User: What chemical problem does this site on the DUF1876 domain-containing protein from Mycobacterium pose for a nanobody?

Target: MTTIPDNIAPVHAPPDAIEVHDWVPRGEGLAVRVFDGTVREAAGFTIQVGGVQHENGTCRRWVGIEAAGRTVGATMEPESIRQLSAALSAAADEIEARR

Starting nanobody: QVQLQESGGGLVQAGSSLRLACAATGSTFYLNIMGWYRQAPGKQRGMVAIINSDGSTNYADSVKGRFTISRDNAKNTVYLQMNSLKPEDTATYYCHAELSVPGREEDVKYDYWGQGTQVTVSS

The predicted pose of the binder on its target:
């Protein structure tokens, strides 16, 4: 019978992490932890790069978007972010064209 | 990491009011739920009031109509206005925050607790 130690072997924080949260055990899987990256502010939105790191070191990254402290875009992947950006730009162009 | 700082507890007479405050600092992105729990000696810790980031609330039956929870998302601070206090409200009051990151695989949740503030209501 193999016992799992109480501590997780040293796993370096992701190089882009500004802060990491505590490790969270996952039933029969690897432990995970959330990490926070850079934050940008624009037009009343807060935009944070972040992700989850597994105890084997692998990461999955995303963008979170909040307005007035409420999540309005959770865990967005780069393709979705680019689609949103393009849609916002097109909407802005439409308004500008009517001036 | 999230740190919770409670304030506003004390000793008051029955029928009085108190206002508790709890400020969250640190990694507060995705801070979904904040609330207050209480524990009297020999009892289990129980929910008093919770408030979601969208402003929706839920109260224990024993405090409905007397207690009001509110939240200032810009300050990451939650308040508990306690009116018409009764001796049965005597307890240590704990601030709670849940940070919840929805993910494809599974949500990752963290629960953070303050150290507690004592509320004592004398008859």
């Amino acid at each position: 019978m193999t016992t799992i130690p109480d501590n997780i072997a040293p796993v370096h924080a992701p190089p882009d992490a500004i802060e990491v949260h505590d490790w969270v055990p996952r039933g029969e899987g690897l432990a995970v932890r959330v990490f926070d990256g850079t934050v940008r502010e624009a037009a009343g939105f807060t935009i944070q790069v972040g992700g989850v790191q597994h105890e084997n070191g692998t990461c999955r990254r995303w963008v979170g978007i909040e307005a007035a402290g409420r999540t309005v875009g959770a865990t967005m992947e780069p393709e979705s972010i680019r689609q949103l950006s393009a849609a916002l730009s097109a909407a802005a162009d439409e308004i500008e064209a009517r001036r | 990491q999230v740190q919770l700082q409670e304030s506003g507890g004390g000793l008051v007479q029955a029928g009085s009011s108190l206002r508790l405050a709890c400020a969250a600092t640190g990694s507060t992105f995705y801070l979904n739920i904040m609330g207050w729990y209480r524990q009297a000696p020999g009892k289990q810790r129980g929910m008093v009031a919770i408030i979601n980031s969208d402003g929706s609330t839920n109260y224990a039956d024993s405090v409905k109509g007397r207690f009001t929870i509110s939240r200032d998302n810009a300050k990451n601070t939650v308040y508990l206005q306690m009116n018409s206090l009764k001796p049965e409200d005597t307890a240590t009051y704990y601030c709670h925050a849940e940070l919840s990151v929805p993910g494809r695989e599974e949500d990752v949740k963290y629960d953070y607790w303050g150290q507690g503030t004592q509320v004592t209501v004398s008859s």

Expert: The site is mostly strands with adjoining loops, where valines and a tryptophan lie among acidic and basic side chains. A binder has to cover the nonpolar patches while leaving nearby polar groups with partners or access to water. All structures and binding effects here are computed, and only experiments could confirm them. Numbering runs sequentially along each chain, without an antibody scheme, and every mutation is in the nanobody.

User: What happens with Y30F in CDR1 plus S53L in CDR2?

Expert: The pair ranks worse than the start. Y30 hydrogen-bonds to target W62, bonds through its backbone to E66 and packs on T71, whereas F30 just rests against A74. Position 53 only grazes the target either way. This step cannot separate the two effects.

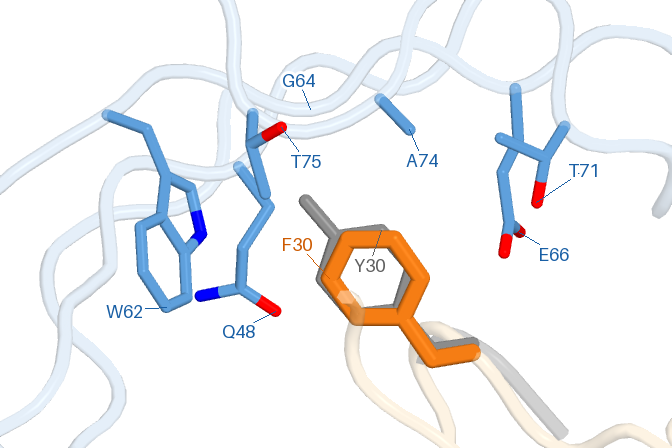
Y30F near target W62, E66, T71 and A74, with the old side chain gray, the new one orange and target residues blue. The close-ups each come from a single predicted structure, whose polar contacts are dashed; a bond that most other predictions lack is treated as absent in the text.

User: And D54W in CDR2 with V108I in CDR3?

Expert: The modelled interface improves, making this the incumbent. W54 lies against target R70, which D54 hardly reaches. I108 keeps the contacts with target V32 and V34 and adds V52. Both plausibly bury more surface, though neither can be credited alone.

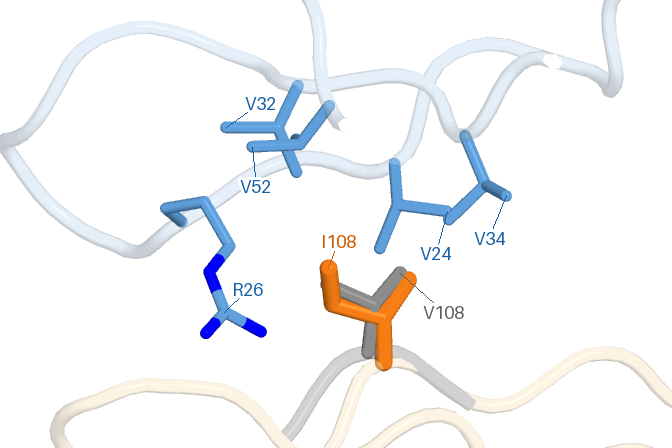
V108I among target V24, V32, V34 and V52.

User: What does F29K do in CDR1?

Expert: It ranks far worse. F29 spreads its ring over target T46, Q48, G64, I65 and E66. With lysine, no reliable binding pose emerges, suggesting that a flexible, charged chain cannot replace that flat surface.

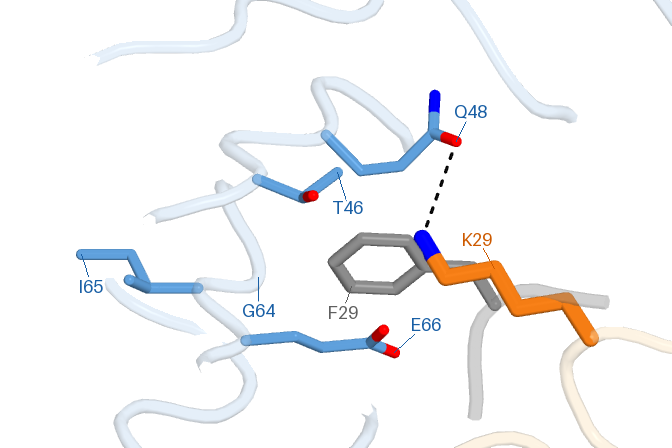
F29K beside target T46, Q48, G64, I65 and E66.

User: How about F29N?

Expert: This is predicted to weaken binding greatly. Of the ring's target partners, asparagine keeps only Q48, and the nanobody's Y30 and S53 lose contacts too. A small amide probably covers too little of the patch.

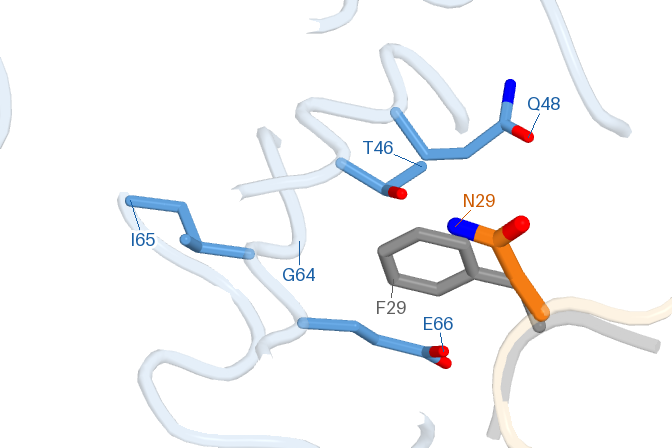
F29N with target T46, Q48, G64, I65 and E66.

User: What comes of L99Y in CDR3?

Expert: The ranking is essentially unchanged, so L99 stays. Leucine brushes target H21, while tyrosine hydrogen-bonds to H21 and D36 and packs against H21 and V34. Losses elsewhere, between Y30 and target T71 and between S53 and target R70, may cancel the gain.

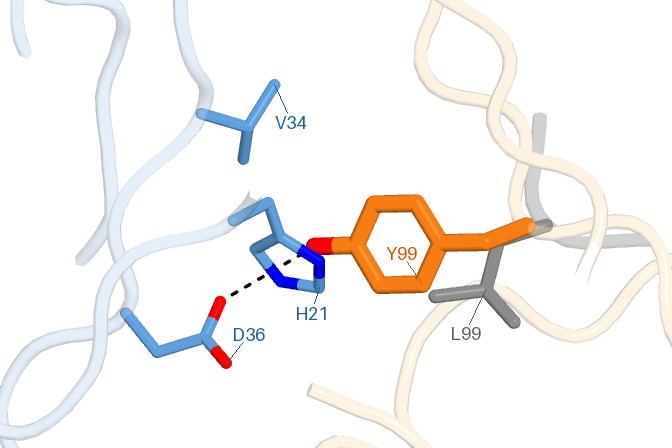
L99Y near target H21, V34 and D36.

User: And R104P, in the same loop?

Expert: The computed effect is neutral, and it is not kept. Proline still touches target R60 without placing a positive charge beside it, so that apparent repulsion seems to cost little.

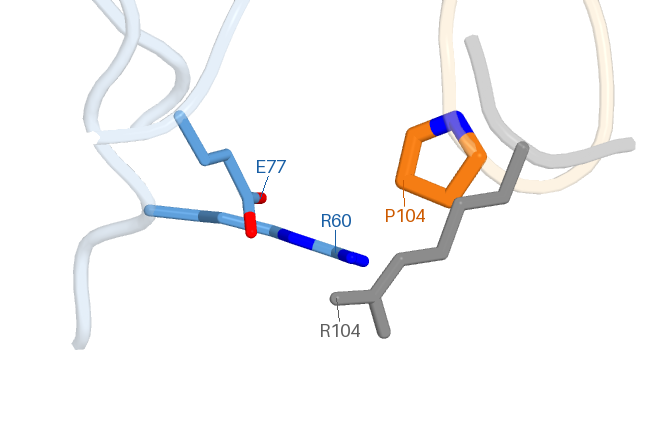
R104P near target R60 and E77.

User: What about D107F with K109V, also in CDR3?

Expert: Together they are computed to be unfavorable. The backbone hydrogen bonds from D107 and neighboring E106 to target R26 disappear, and F107 finds no lasting partner. Position 109 only skims target V24 before and after. The pair may alter the loop's shape.

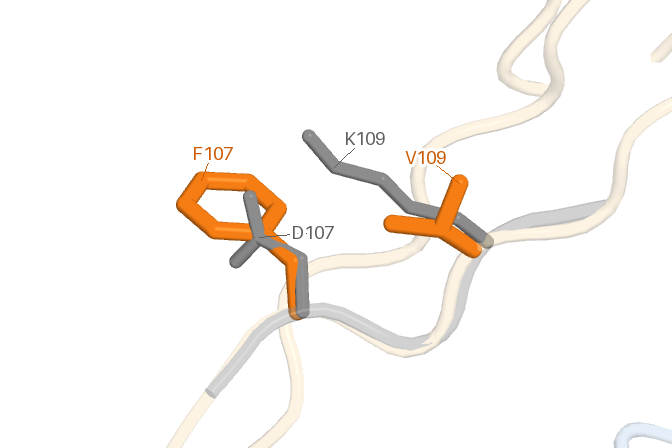
D107F and K109V, with no target residue close enough to draw.

User: How does G103Y in CDR3 fare?

Expert: It is predicted to stabilize the complex and joins the incumbent. Glycine has no steady contact, but tyrosine packs against target V52 and W62, hydrogen-bonds to H54 and bonds through its backbone to R26. A ring with a polar tip seems well suited to this mixed patch. The nanobody's I108 also gains target V24, while R104 stops packing on R60.

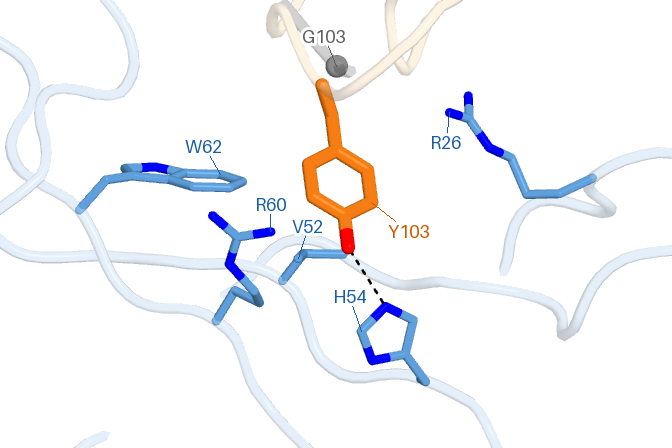
G103Y among target R26, V52, H54, R60 and W62.

User: Back in CDR1, what does Y30I do?

Expert: The modelled interface deteriorates sharply. In the incumbent, Y30 packs on target T71 and A74, and its backbone bonds to E66. Isoleucine only grazes E66 and G69. The nanobody's S27 also loses its bonds to target E19 and D36 as T28 takes up D36, suggesting that the loop slips without the ring.

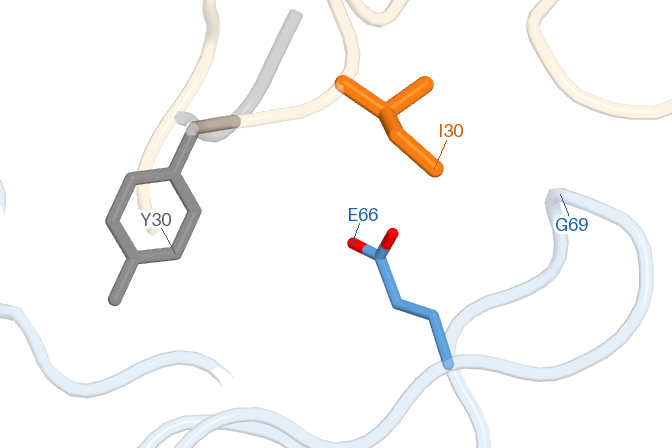
Y30I near target E66 and G69, with the old binder laid onto the new pose.

User: And Y30Q?

Expert: It too ranks far worse. Glutamine scarcely reaches target E66 and G69, and the nanobody's S27, F29 and S53 each lose a contact. Hydrogen-bonding ability apparently cannot stand in for tyrosine's shape.

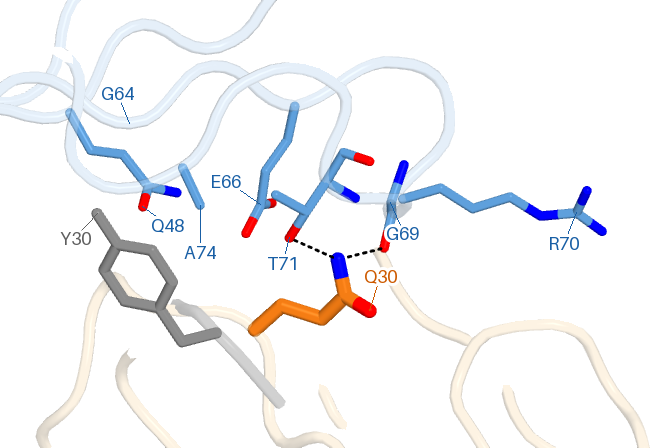
Y30Q near target E66, G69, T71 and A74.

User: What happens with S27E and F29V together in CDR1?

Expert: They are predicted to destabilize the complex severely. S27 and F29 give way to residues with entirely different target partners: E27 forms a salt bridge with R60 but nears acidic E77, and V29 meets H54. The pose has evidently shifted. Losing the ring, or bringing glutamate toward target E19 and D36, could each contribute.

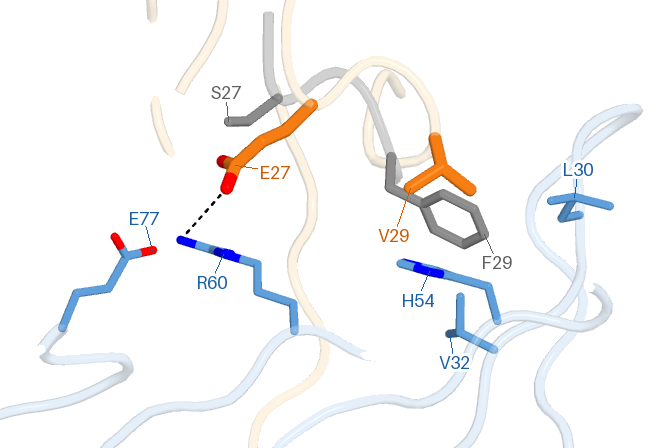
S27E and F29V with target H54, R60 and E77, the old binder laid onto the new pose.

User: How about P102Y with Y110F in CDR3?

Expert: The combination is computed to be highly unfavorable. Y110 packs on target H21, D22, V24 and V34 and hydrogen-bonds to the D22 and V34 backbones. Phenylalanine keeps most of the packing but neither bond. Y102 trades proline's packing on target A74 and T75 for a backbone bond to T75, and Y30 leaves target T71 and A74. Either mutation could be responsible.

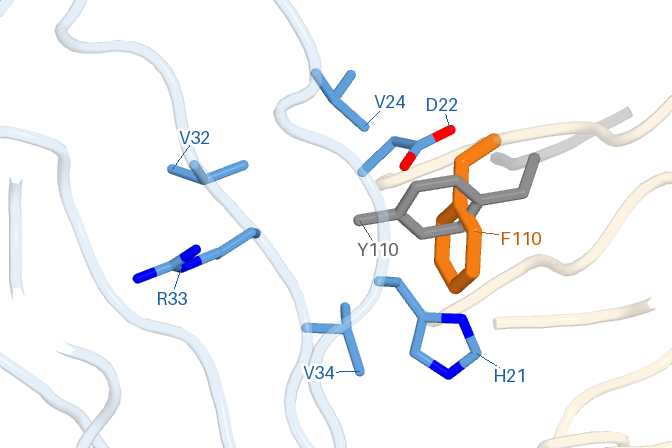
Y110F beside target H21, D22, V24 and V34.

User: What do R104N and E106Q do in that loop?

Expert: The design ranks about level with the incumbent, which stays. N104 removes the like charge near target R60. Q106 loses the salt bridge to target R26 but retains the packing and backbone bond. Either these charges matter little or the effects offset.

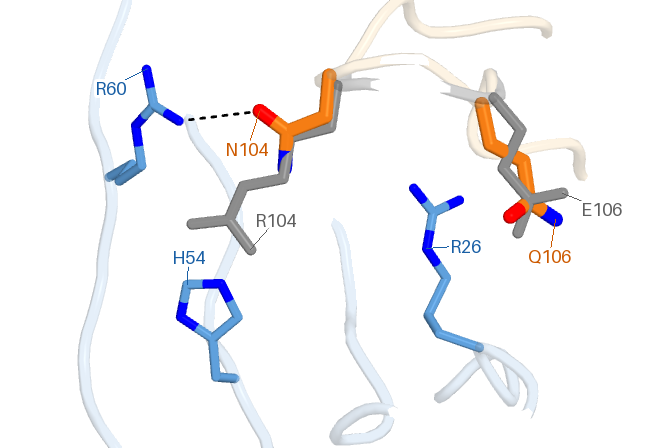
R104N and E106Q near target R26, H54 and R60.

User: And Y110N?

Expert: Binding is predicted to weaken. Asparagine keeps a bond to the target's D22 backbone but loses the ring's packing and the V34 bond. Despite some new contacts elsewhere, the nanobody's Y103, E106 and D107 all lose their backbone bonds to target R26, so Y110 may help position CDR3.

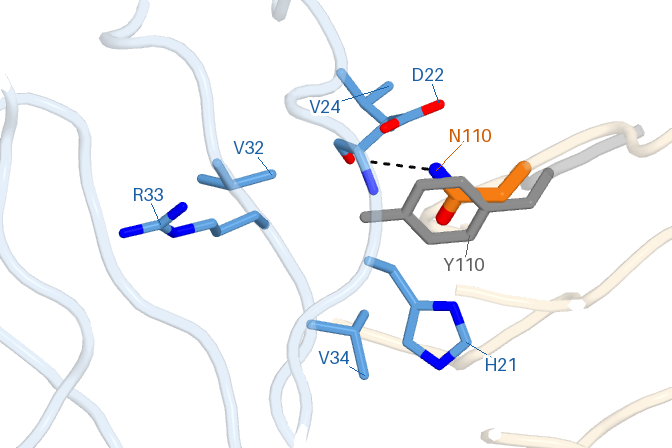
Y110N beside target H21, D22, V24 and V34.

User: What about S27V with Y110H?

Expert: The modelled interface deteriorates greatly. Valine cannot make serine's hydrogen bonds to target E19 and D36. Histidine packs on target D22 and V24 only, without tyrosine's bonds to the backbone. With both loops changed, the loss cannot be apportioned.

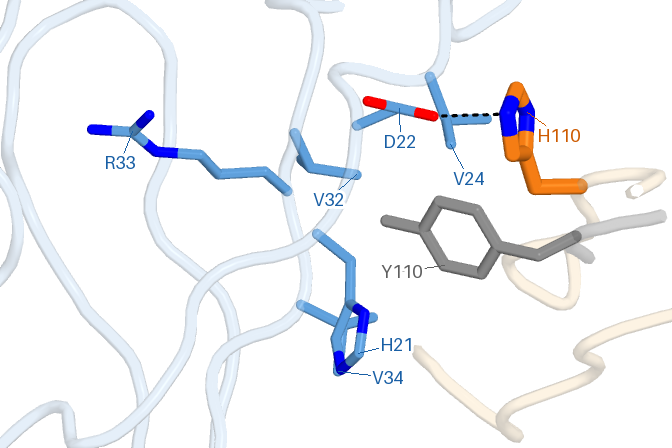
Y110H near target H21, D22, V24 and V34.

User: How does Y30F fare on its own?

Expert: It ranks worse, though less drastically than Y30I or Y30Q. F30 keeps the backbone bond to target E66 and the packing on T71 and A74, so the contacts do not explain why tyrosine is preferred.

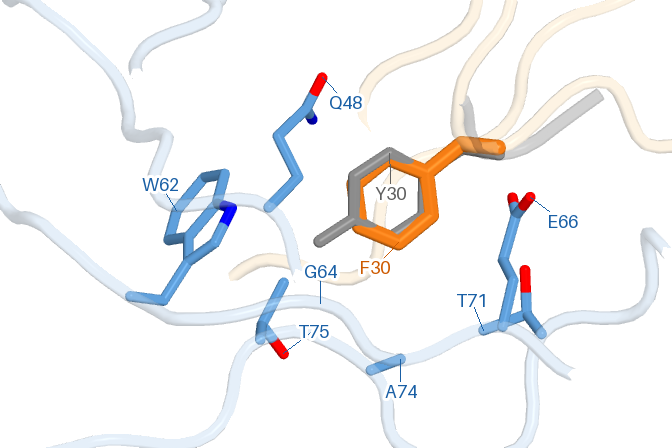
Y30F near target W62, E66, T71 and A74.

User: Which design comes out best overall?

Expert: The one carrying D54W, G103Y and V108I. It ranks far better than the start, with a moderately confident predicted interface.

Final nanobody: QVQLQESGGGLVQAGSSLRLACAATGSTFYLNIMGWYRQAPGKQRGMVAIINSWGSTNYADSVKGRFTISRDNAKNTVYLQMNSLKPEDTATYYCHAELSVPYREEDIKYDYWGQGTQVTVSS

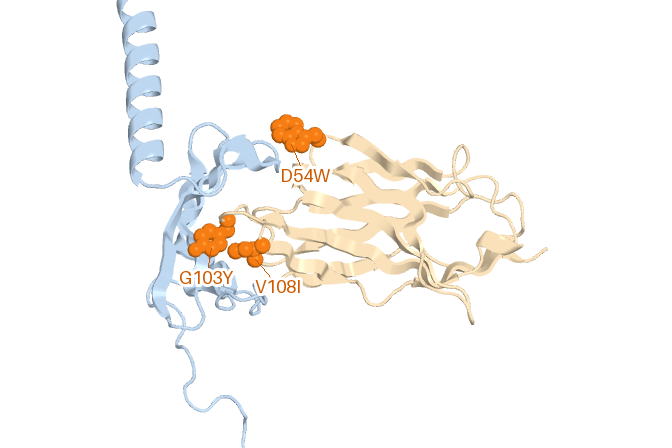
The whole final complex, with the target pale blue, the binder pale orange and side chains that differ from the start as orange spheres.

User: What does this target want from a binder?

Expert: The predictions favor aromatic side chains on both CDR1 and CDR3. In CDR1, that means phenylalanine at 29 over target T46, Q48 and G64 to E66, and tyrosine at 30 against T71 and A74. In CDR3, it means tyrosine at 103 by target V52, H54 and W62, and tyrosine at 110 covering H21, V24 and V34 while bonding to the target backbone.

Tryptophan at 54 against target R70 and isoleucine at 108 among the target's valines are favored as a pair. A small hydrogen-bond donor at 27 appears to suit target E19 and D36, though it is never changed alone. Extra contacts at 99 and charge removal at 104 and 106 bring no predicted gain. The predictions argue against nonaromatic replacements at 29, 30 and 110, dropping the hydroxyl at 30, and changes that pull the CDR3 backbone away from target R26.